Scientist: The target is a toxin from Nitrosomonas: MSSPNSYELIITNPARDDLEAIAVYSFIKWGEELTTKYTEELYETITNIANNPETGKSRYGVPRVIKGCKSGRHVVFYRIAGQTIFIIRVLHETMDHGRHF

The starting nanobody, numbered sequentially along its chain, is: EVQLVESGGGLVQAGESLRLSCAASGSILESGVTGWYRQPPGKQREGVAAISNKGSTGYAESVKGRFAISKANAKNTVYLQMNSLRPEDTAVYYCKVQEWFAGYWGQGTQVTVSS

Predicted complex (target, then binder):
Amino acid sequence: MSSPNSYELIITNPARDDLEAIAVYSFIKWGEELTTKYTEELYETITNIANNPETGKSRYGVPRVIKGCKSGRHVVFYRIAGQTIFIIRVLHETMDHGRHF
Amino acid sequence: EVQLVESGGGLVQAGESLRLSCAASGSILESGVTGWYRQPPGKQREGVAAISNKGSTGYAESVKGRFAISKANAKNTVYLQMNSLRPEDTAVYYCKVQEWFAGYWGQGTQVTVSS
């Protein structure tokens, strides 16, 4: 049962595409154990954003309404609209994030 | 309730081809990333090929140009076409589907490539 202050979480189509690309890459580059752990940590970060959206930080070159939370080598980008959190993108930390917004 | 059943393994000579199949129960292939791992004798499992929900593919460098992954959603099946097989491709091949937090494995099918 969610608390009265829980946010609804929506993963946008671009973010879903990002997550799938990460999974394909990880599936190929890493062993099964490491891939599973990395994927679980990513989804835990996304879930935690819904529970505590104030932990995200503004990032250089990214619009200020968009916050980022780091998970491993990726940053989960989101914005808050009312009681809904939109996961916008999941980008590798070395990317030029501003070019994707 | 999700089950993955691999088939198509066997004994072949170097240079020959095999096609592996991974039949899934339900519609799991429409919502997850599906791929093939292999475990060579005495070695750890390694990733071979993967295909995303939208059909994007990735391949281990050692199999690029020789192996092709595809899926047929109408048959709920993912295929691995293995061409120009080499003795070092000898392994138990496993199908895996990753759907969000849940990972599903098949039991594996043996591929043996003789010189």
């Amino acid at each position: 049962m969610s608390s009265p202050n829980s946010y609804e979480l929506i993963i946008t189509n671009p973010a879903r595409d990002d997550l799938e690309a990460i999974a394909v890459y990880s599936f190929i580059k890493w062993g099964e154990e490491l891939t599973t752990k990395y994927t679980e940590e990513l989804y835990e970060t996304i879930t935690n954003i819904a529970n505590n959206p104030e932990t995200g930080k503004s990032r250089y070159g990214v619009p200020r309404v968009i916050k980022g939370c780091k998970s491993g080598r990726h940053v989960v980008f989101y914005r808050i609209a009312g009681q809904t959190i939109f996961i916008i993108r999941v980008l590798h930390e070395t990317m030029d994030h501003g070019r994707h917004f | 309730e999700v089950q993955l059943v691999e088939s198509g393994g066997g004994l072949v000579q170097a240079g020959e081809s095999l096609r592996l199949s991974c039949a899934a129960s339900g519609s799991i292939l429409e919502s997850g990333v599906t791929g093939w791992y292999r475990q060579p004798p005495g070695k750890q499992r390694e990733g071979v090929a993967a295909i995303s929900n939208k059909g994007s593919t990735g391949y281990a460098e050692s199999v690029k140009g020789r192996f092709a992954i595809s899926k047929a959603n109408a048959k709920n099946t993912v295929y691995l076409q293995m061409n120009s097989l080499r003795p070092e491709d000898t392994a138990v091949y496993y199908c895996k589907v990753q759907e969000w937090f849940a990972g599903y494995w098949g039991q594996g099918t043996q591929v043996t490539v003789s010189s």

All structures and binding effects here are computed predictions, not measurements.

What does G35I+A50W do?

Colleague: It ranks worse than the starting design, our first reference. The binder's Gly35 in CDR1 grazes the target's Phe27, and Ala50 in CDR2 rests against target Val24 and Phe27. The mutant has no reliable docked position, perhaps because the larger side chains crowd Phe27.

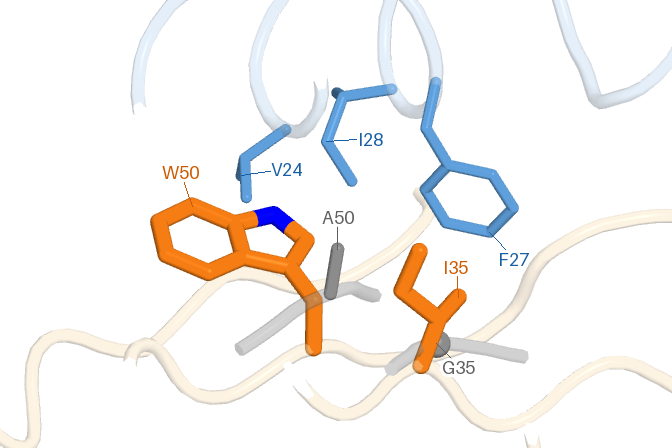
A50W and G35I near target Val24, Phe27 and Ile28, with old side chains gray, new ones orange and target residues blue. Throughout, dashed lines are the polar contacts of just the one model drawn; the description keeps to bonds found in a majority of the models.

Scientist: How about S31F+F101V?

Colleague: Predicted affinity is higher, so this becomes the reference. In CDR1, Ser31 had no lasting contact, while Phe31 lies against the target's Arg16, Leu19 and Glu20. In CDR3, Val101 keeps the contact Phe101 made with target Tyr43 and adds Glu40. Burying more helix surface may help, but either substitution could be responsible.

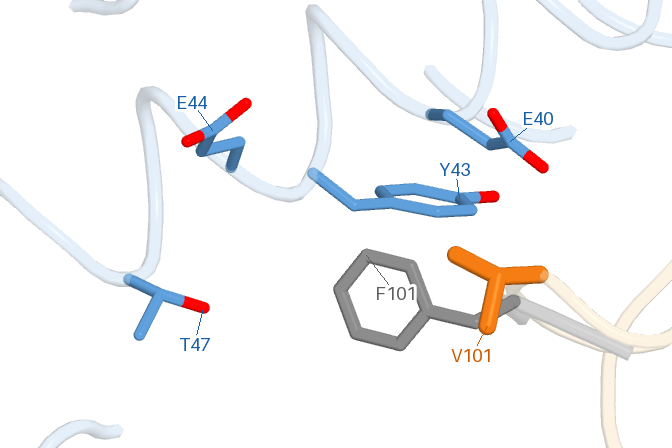
F101V beside target Glu40, Tyr43, Glu44 and Thr47.

Scientist: And E30D, in CDR1?

Colleague: It ranks about the same and is not kept. Glu30 has no persistent partner, and the shorter Asp30, carrying the same charge, only brushes the target's Arg16 and Glu20.

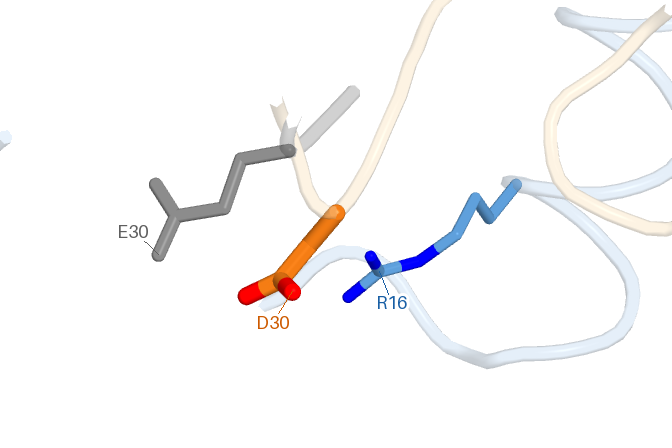
E30D beside target Arg16.

Scientist: What happens with A50R?

Colleague: The calculation strongly disfavors it. Ala50 sits against the target's Phe27, and with arginine there the complex cannot be modelled with confidence. A long, charged side chain probably fits poorly in this tight, nonpolar spot.

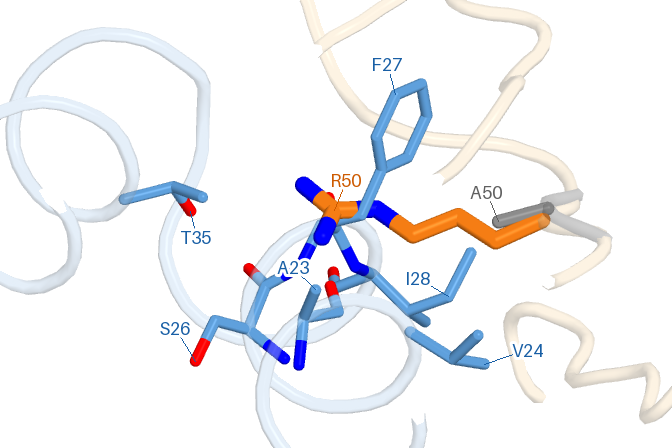
A50R laid onto the earlier design's pose, with target Ala23, Val24, Phe27 and Ile28.

Scientist: What about F31W+S52D?

Colleague: It ranks far worse. The reference's Phe31 covers target Arg16, Leu19 and Glu20, and Ser52 in CDR2 also meets Glu20. The mutant's placement is uncertain. Aspartate could repel Glu20, or tryptophan could be too large.

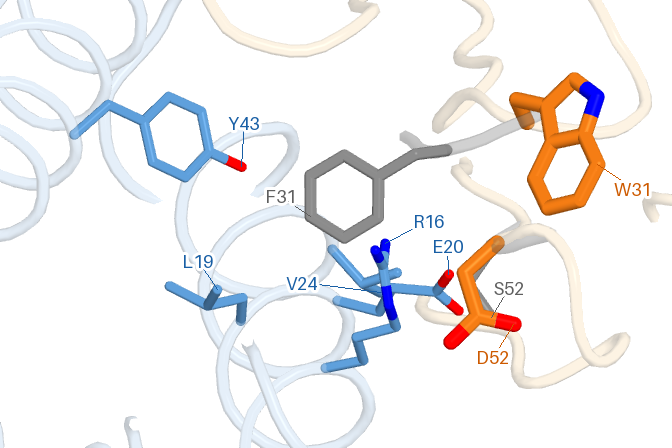
F31W and S52D laid onto the earlier design's pose, with target Arg16, Leu19, Glu20 and Val24.

Scientist: How does F31V+G58R fare?

Colleague: Predicted affinity is lower, and no dependable pose emerges. Valine may be too short to replace Phe31 against the target helix. Arginine also adds bulk in CDR2, where Gly58 just skims the target's Val24 and Ile28. Their effects cannot be separated.

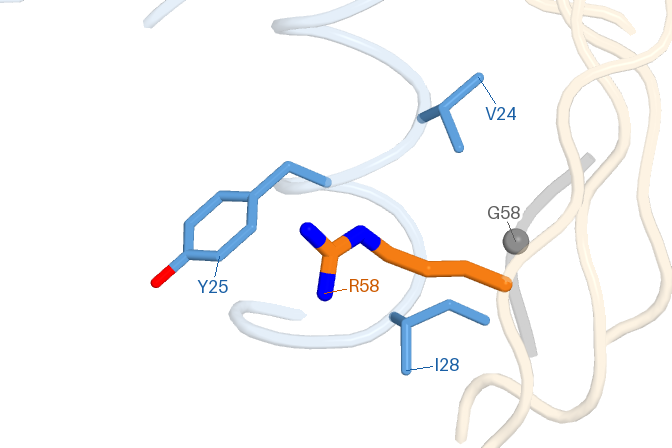
G58R near target Val24, Tyr25 and Ile28.

Scientist: And E30D+S56I?

Colleague: This pair is predicted to boost binding and becomes the reference. Asp30 now forms a salt bridge with the target's Arg16. In CDR2, Ser56 hardly reached target Val24, whereas Ile56 nestles against Glu20, Ala21 and Val24. Since E30D alone made little difference, the added nonpolar contact from isoleucine is the likelier cause.

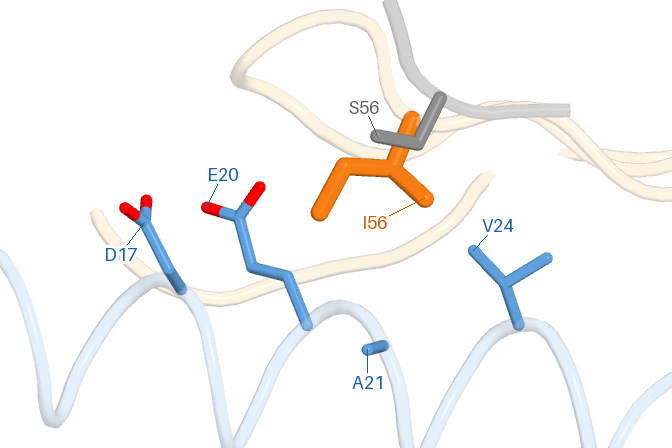
S56I with target Asp17, Glu20, Ala21 and Val24.

Scientist: What does F31L+V101N give?

Colleague: Predicted affinity is essentially unchanged, so the reference stays. Leu31 contacts the target's Leu19 where Phe31 contacted Glu20. Asn101 retains target Glu40 but loses Tyr43, and the binder's Ile56 slips off Val24. Leucine seems a workable hydrophobic replacement, though the two substitutions could offset each other.

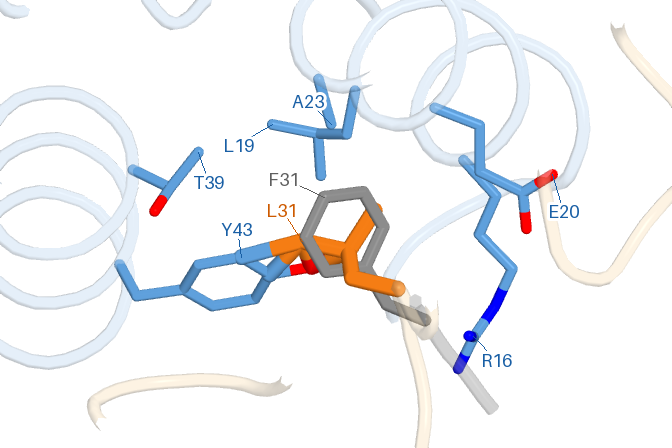
F31L among target Arg16, Leu19, Glu20, Ala23 and Tyr43.

Scientist: What about G103A, in CDR3?

Colleague: The calculation is indifferent, and it is not carried forward. Neither glycine nor alanine makes a lasting target contact here, so the extra methyl group seems to have nothing to act on.

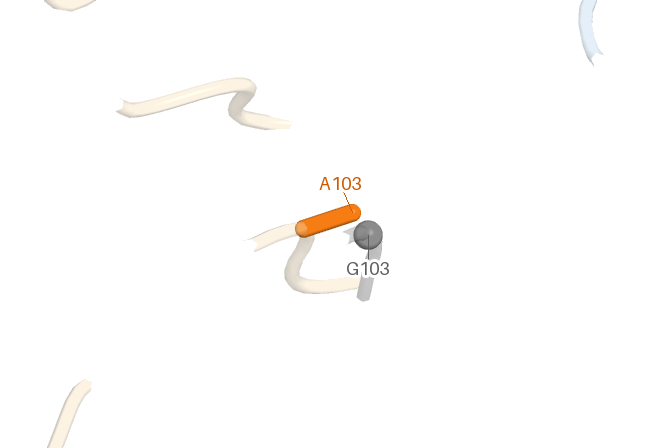
G103A, with no target residue close enough to be drawn.

Scientist: And G35N?

Colleague: It is predicted to diminish binding. Asn35, like glycine, only grazes the target's Phe27, but its neighbors shift. The binder's framework Tyr37 loses its hydrogen bond to the Phe27 backbone and its contact with target Gly31, while binder Val33 trades target Ala23 for Glu20. Together with the earlier isoleucine mutant, this suggests there is little room for a side chain.

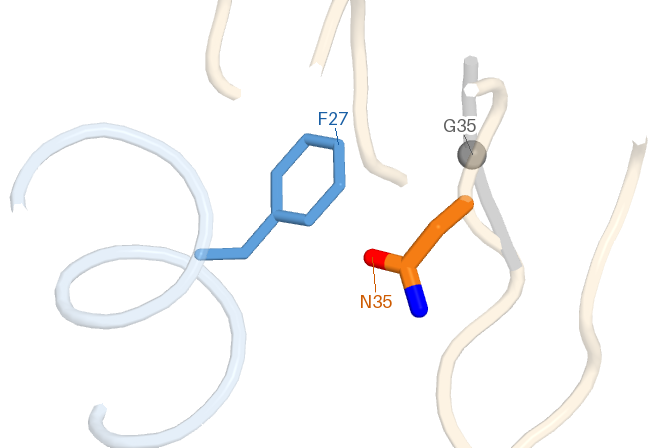
G35N beside target Phe27.

Scientist: How does A102G do?

Colleague: The calculation favors it, making it the reference. Ala102 in CDR3 had no stable contact. Gly102 lightly touches the target's Thr36 and Glu40, and the binder's Gln98 gains contact with target Thr35. Glycine's flexibility may let the loop settle closer to that helix.

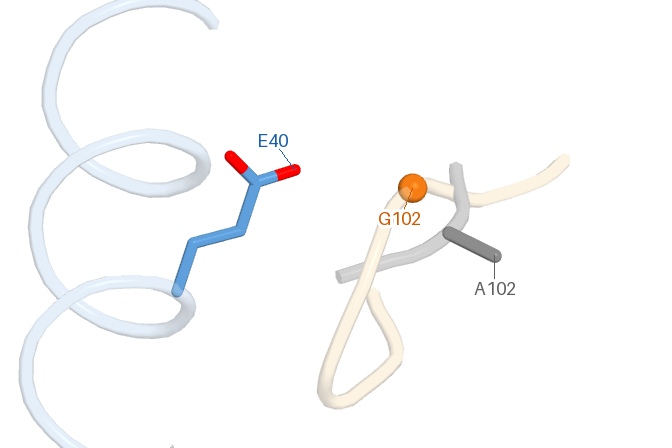
A102G beside target Glu40.

Scientist: What about N53S+Y59S, both in CDR2?

Colleague: Predicted affinity is much lower. Asn53 only brushed the target's Glu20, whereas Ser53 hydrogen-bonds to it, and position 59 skims target Ile28 either way. However, the binder's Phe31 loses target Leu19 and Glu20, and its Val33 loses Ala23. Those losses may outweigh the new bonding, but the local contacts do not explain why they occur.

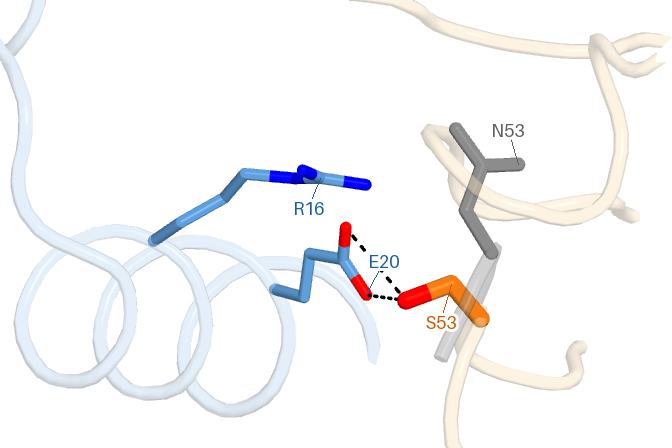
N53S near target Arg16 and Glu20.

Scientist: And E99M+W100R, in CDR3?

Colleague: That mutant ranks worse. Position 99 stays marginal to the target's Thr39. Trp100 fills a hydrophobic patch of target Leu19, Leu42, Tyr43 and Ile46, of which Arg100 keeps only Tyr43. The binder's Phe31 and Val101 lose contacts too. Replacing the broad ring with a charged chain is the probable cause, though it is not isolated.

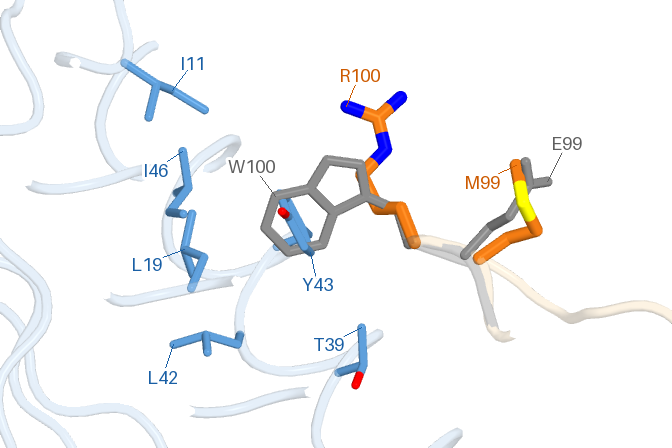
W100R and E99M with target Ile11, Leu19, Thr39, Leu42, Tyr43 and Ile46.

Scientist: What comes of I56V+G58K?

Colleague: It is disfavored by the calculation. Lys58 reaches the target's Tyr25, Ile28 and Lys29, well beyond glycine's reach. But Val56 gives up the hold Ile56 had on target Glu20 and Ala21, and the binder's Lys54 also loses Glu20. Either the shortened side chain or placing a lysine near Lys29 could be the cost.

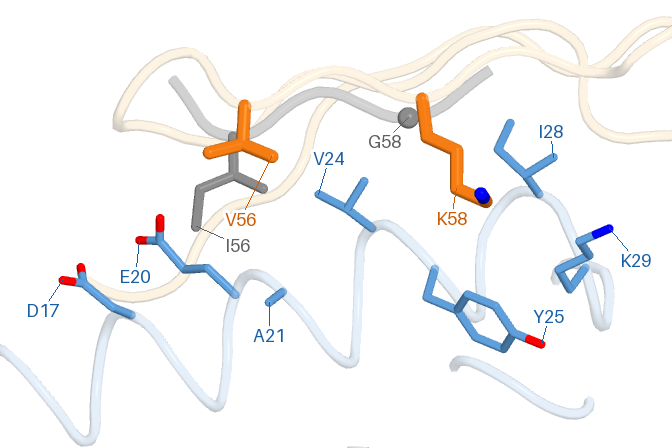
G58K and I56V along target Glu20, Ala21, Val24, Tyr25, Ile28 and Lys29.

Scientist: How about D30E+A50S?

Colleague: Predicted affinity drops. Glu30 makes a salt bridge with the target's Arg16, which Asp30 only brushes in the current reference. Ser50 stays against target Phe27 and hydrogen-bonds to the Val24 backbone, yet the binder's Ile56 loses Glu20. The acid swap alone was neutral earlier, so I suspect serine's hydroxyl is awkward in this nonpolar spot.

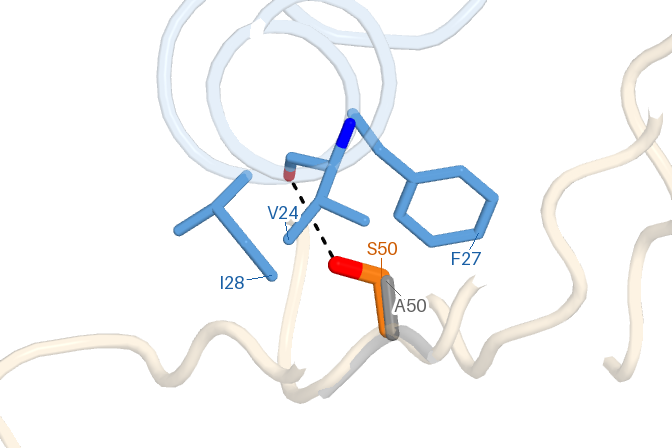
A50S near target Val24, Phe27 and Ile28.

Scientist: And K54G, in CDR2?

Colleague: It ranks better and becomes the reference. Lys54 had a salt bridge with the target's Asp17 and lay against Arg16 and Glu20. Gly54 keeps only the backbone hydrogen bond to Glu20. Meanwhile the binder's Ile56 gains target Asp17, and its Gly102 backbone bonds to target Glu40. Removing lysine may allow a closer fit and relieve repulsion from Arg16.

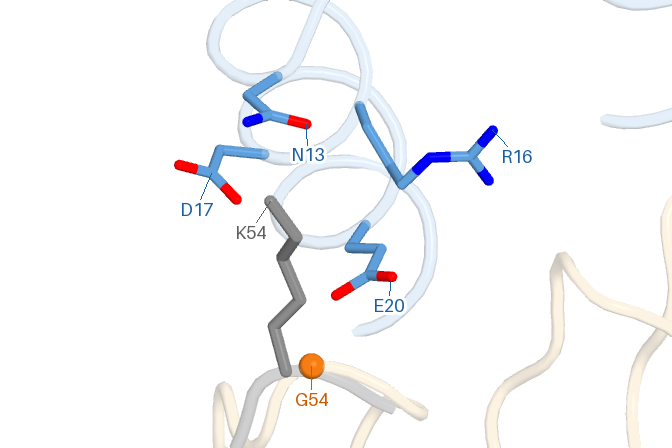
K54G with target Asn13, Arg16, Asp17 and Glu20.

Scientist: What does V33F+A50L do?

Colleague: It is predicted to diminish binding sharply. Val33 in CDR1 fits against the target's Ala23, Val24 and Phe27, with Ala50 also meeting Phe27. The mutant yields no trustworthy complex. Both replacements are hydrophobic, so excess size is the likely problem.

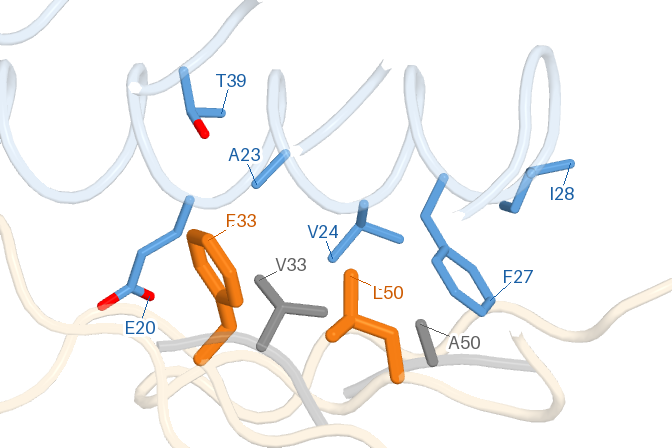
V33F and A50L with target Glu20, Ala23, Val24, Phe27 and Ile28.

Scientist: And D30F+S52M?

Colleague: It ranks far worse, with no convincing pose. Asp30 is peripheral, near the target's Arg16, but Ser52 now hydrogen-bonds to target Glu20. Methionine is larger and cannot donate that bond, nor could the earlier aspartate. That points toward position 52, although neither substitution there comes alone.

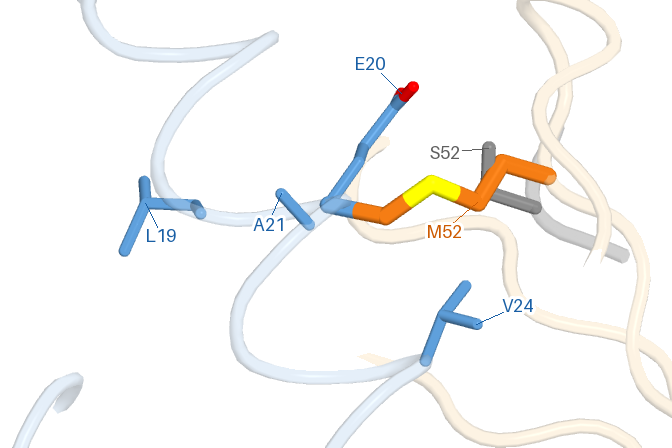
S52M near target Leu19, Glu20, Ala21 and Val24.

Scientist: What about G58F+Q98S?

Colleague: The calculation strongly disfavors it. Phe58 spreads over the target's Val24, Tyr25, Ile28 and Lys29. In CDR3, Ser98 loses the contacts Gln98 made with target Thr35 and Thr36, including a hydrogen bond to Thr36. The binder's Phe31 and Tyr37 also lose contacts. Serine may be too short, or the new ring may lever the binder out of place.

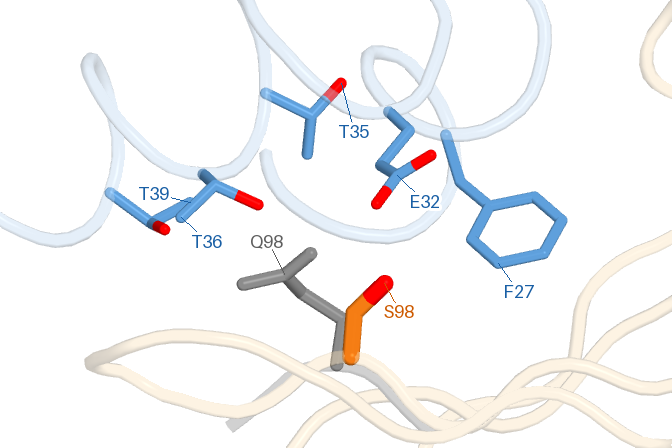
Q98S with target Phe27, Glu32, Thr35, Thr36 and Thr39.

Scientist: Which design is best overall?

Colleague: The one carrying E30D+S31F+K54G+S56I+F101V+A102G. It ranks far better than the start, with a confidently predicted interface: EVQLVESGGGLVQAGESLRLSCAASGSILDFGVTGWYRQPPGKQREGVAAISNGGITGYAESVKGRFAISKANAKNTVYLQMNSLRPEDTAVYYCKVQEWVGGYWGQGTQVTVSS

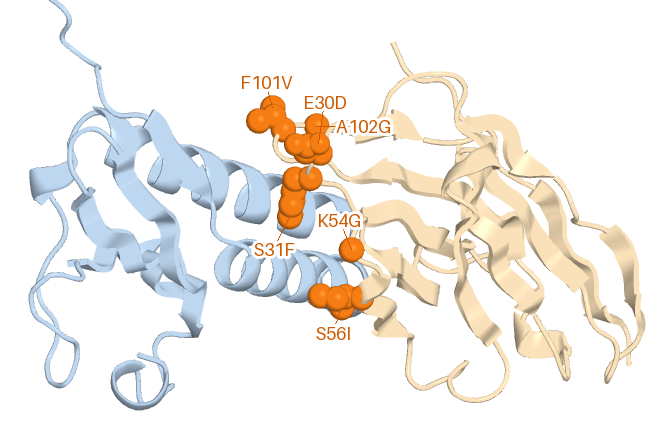
The whole final complex, target pale blue and binder pale orange, with side chains that differ from the start as orange spheres.

Scientist: So what does this target want from a binder?

Colleague: The predictions favor hydrophobic side chains fitted to its helices. The binder's Trp100 covers target Leu19, Leu42, Tyr43 and Ile46, with Val101 alongside. Phe31, or possibly leucine, sits by target Leu19, and Ile56 by Ala21. Around the target's Phe27, they favor small binder residues: Val33, Gly35 and Ala50.

Polar contacts complete the modelled interface. The binder's Ser52 and Gly54 bond to target Glu20, Gln98 to Thr36, and Gly102 to Glu40. From the framework, Tyr37 bonds to the target backbone, Arg45 pairs with target Glu32, and Trp105 rests against it. Binder positions 30 and 103 tolerate conservative changes.

The predictions argue against bulk or polarity at binder positions 35 and 50, and against charge in place of Trp100. Every mutant enlarging Ser52 or Gly58 also ranks worse, though always with a second substitution. An added hydrogen bond or salt bridge does not guarantee higher predicted affinity, and at positions 54 and 102, the calculation favors having no side chain.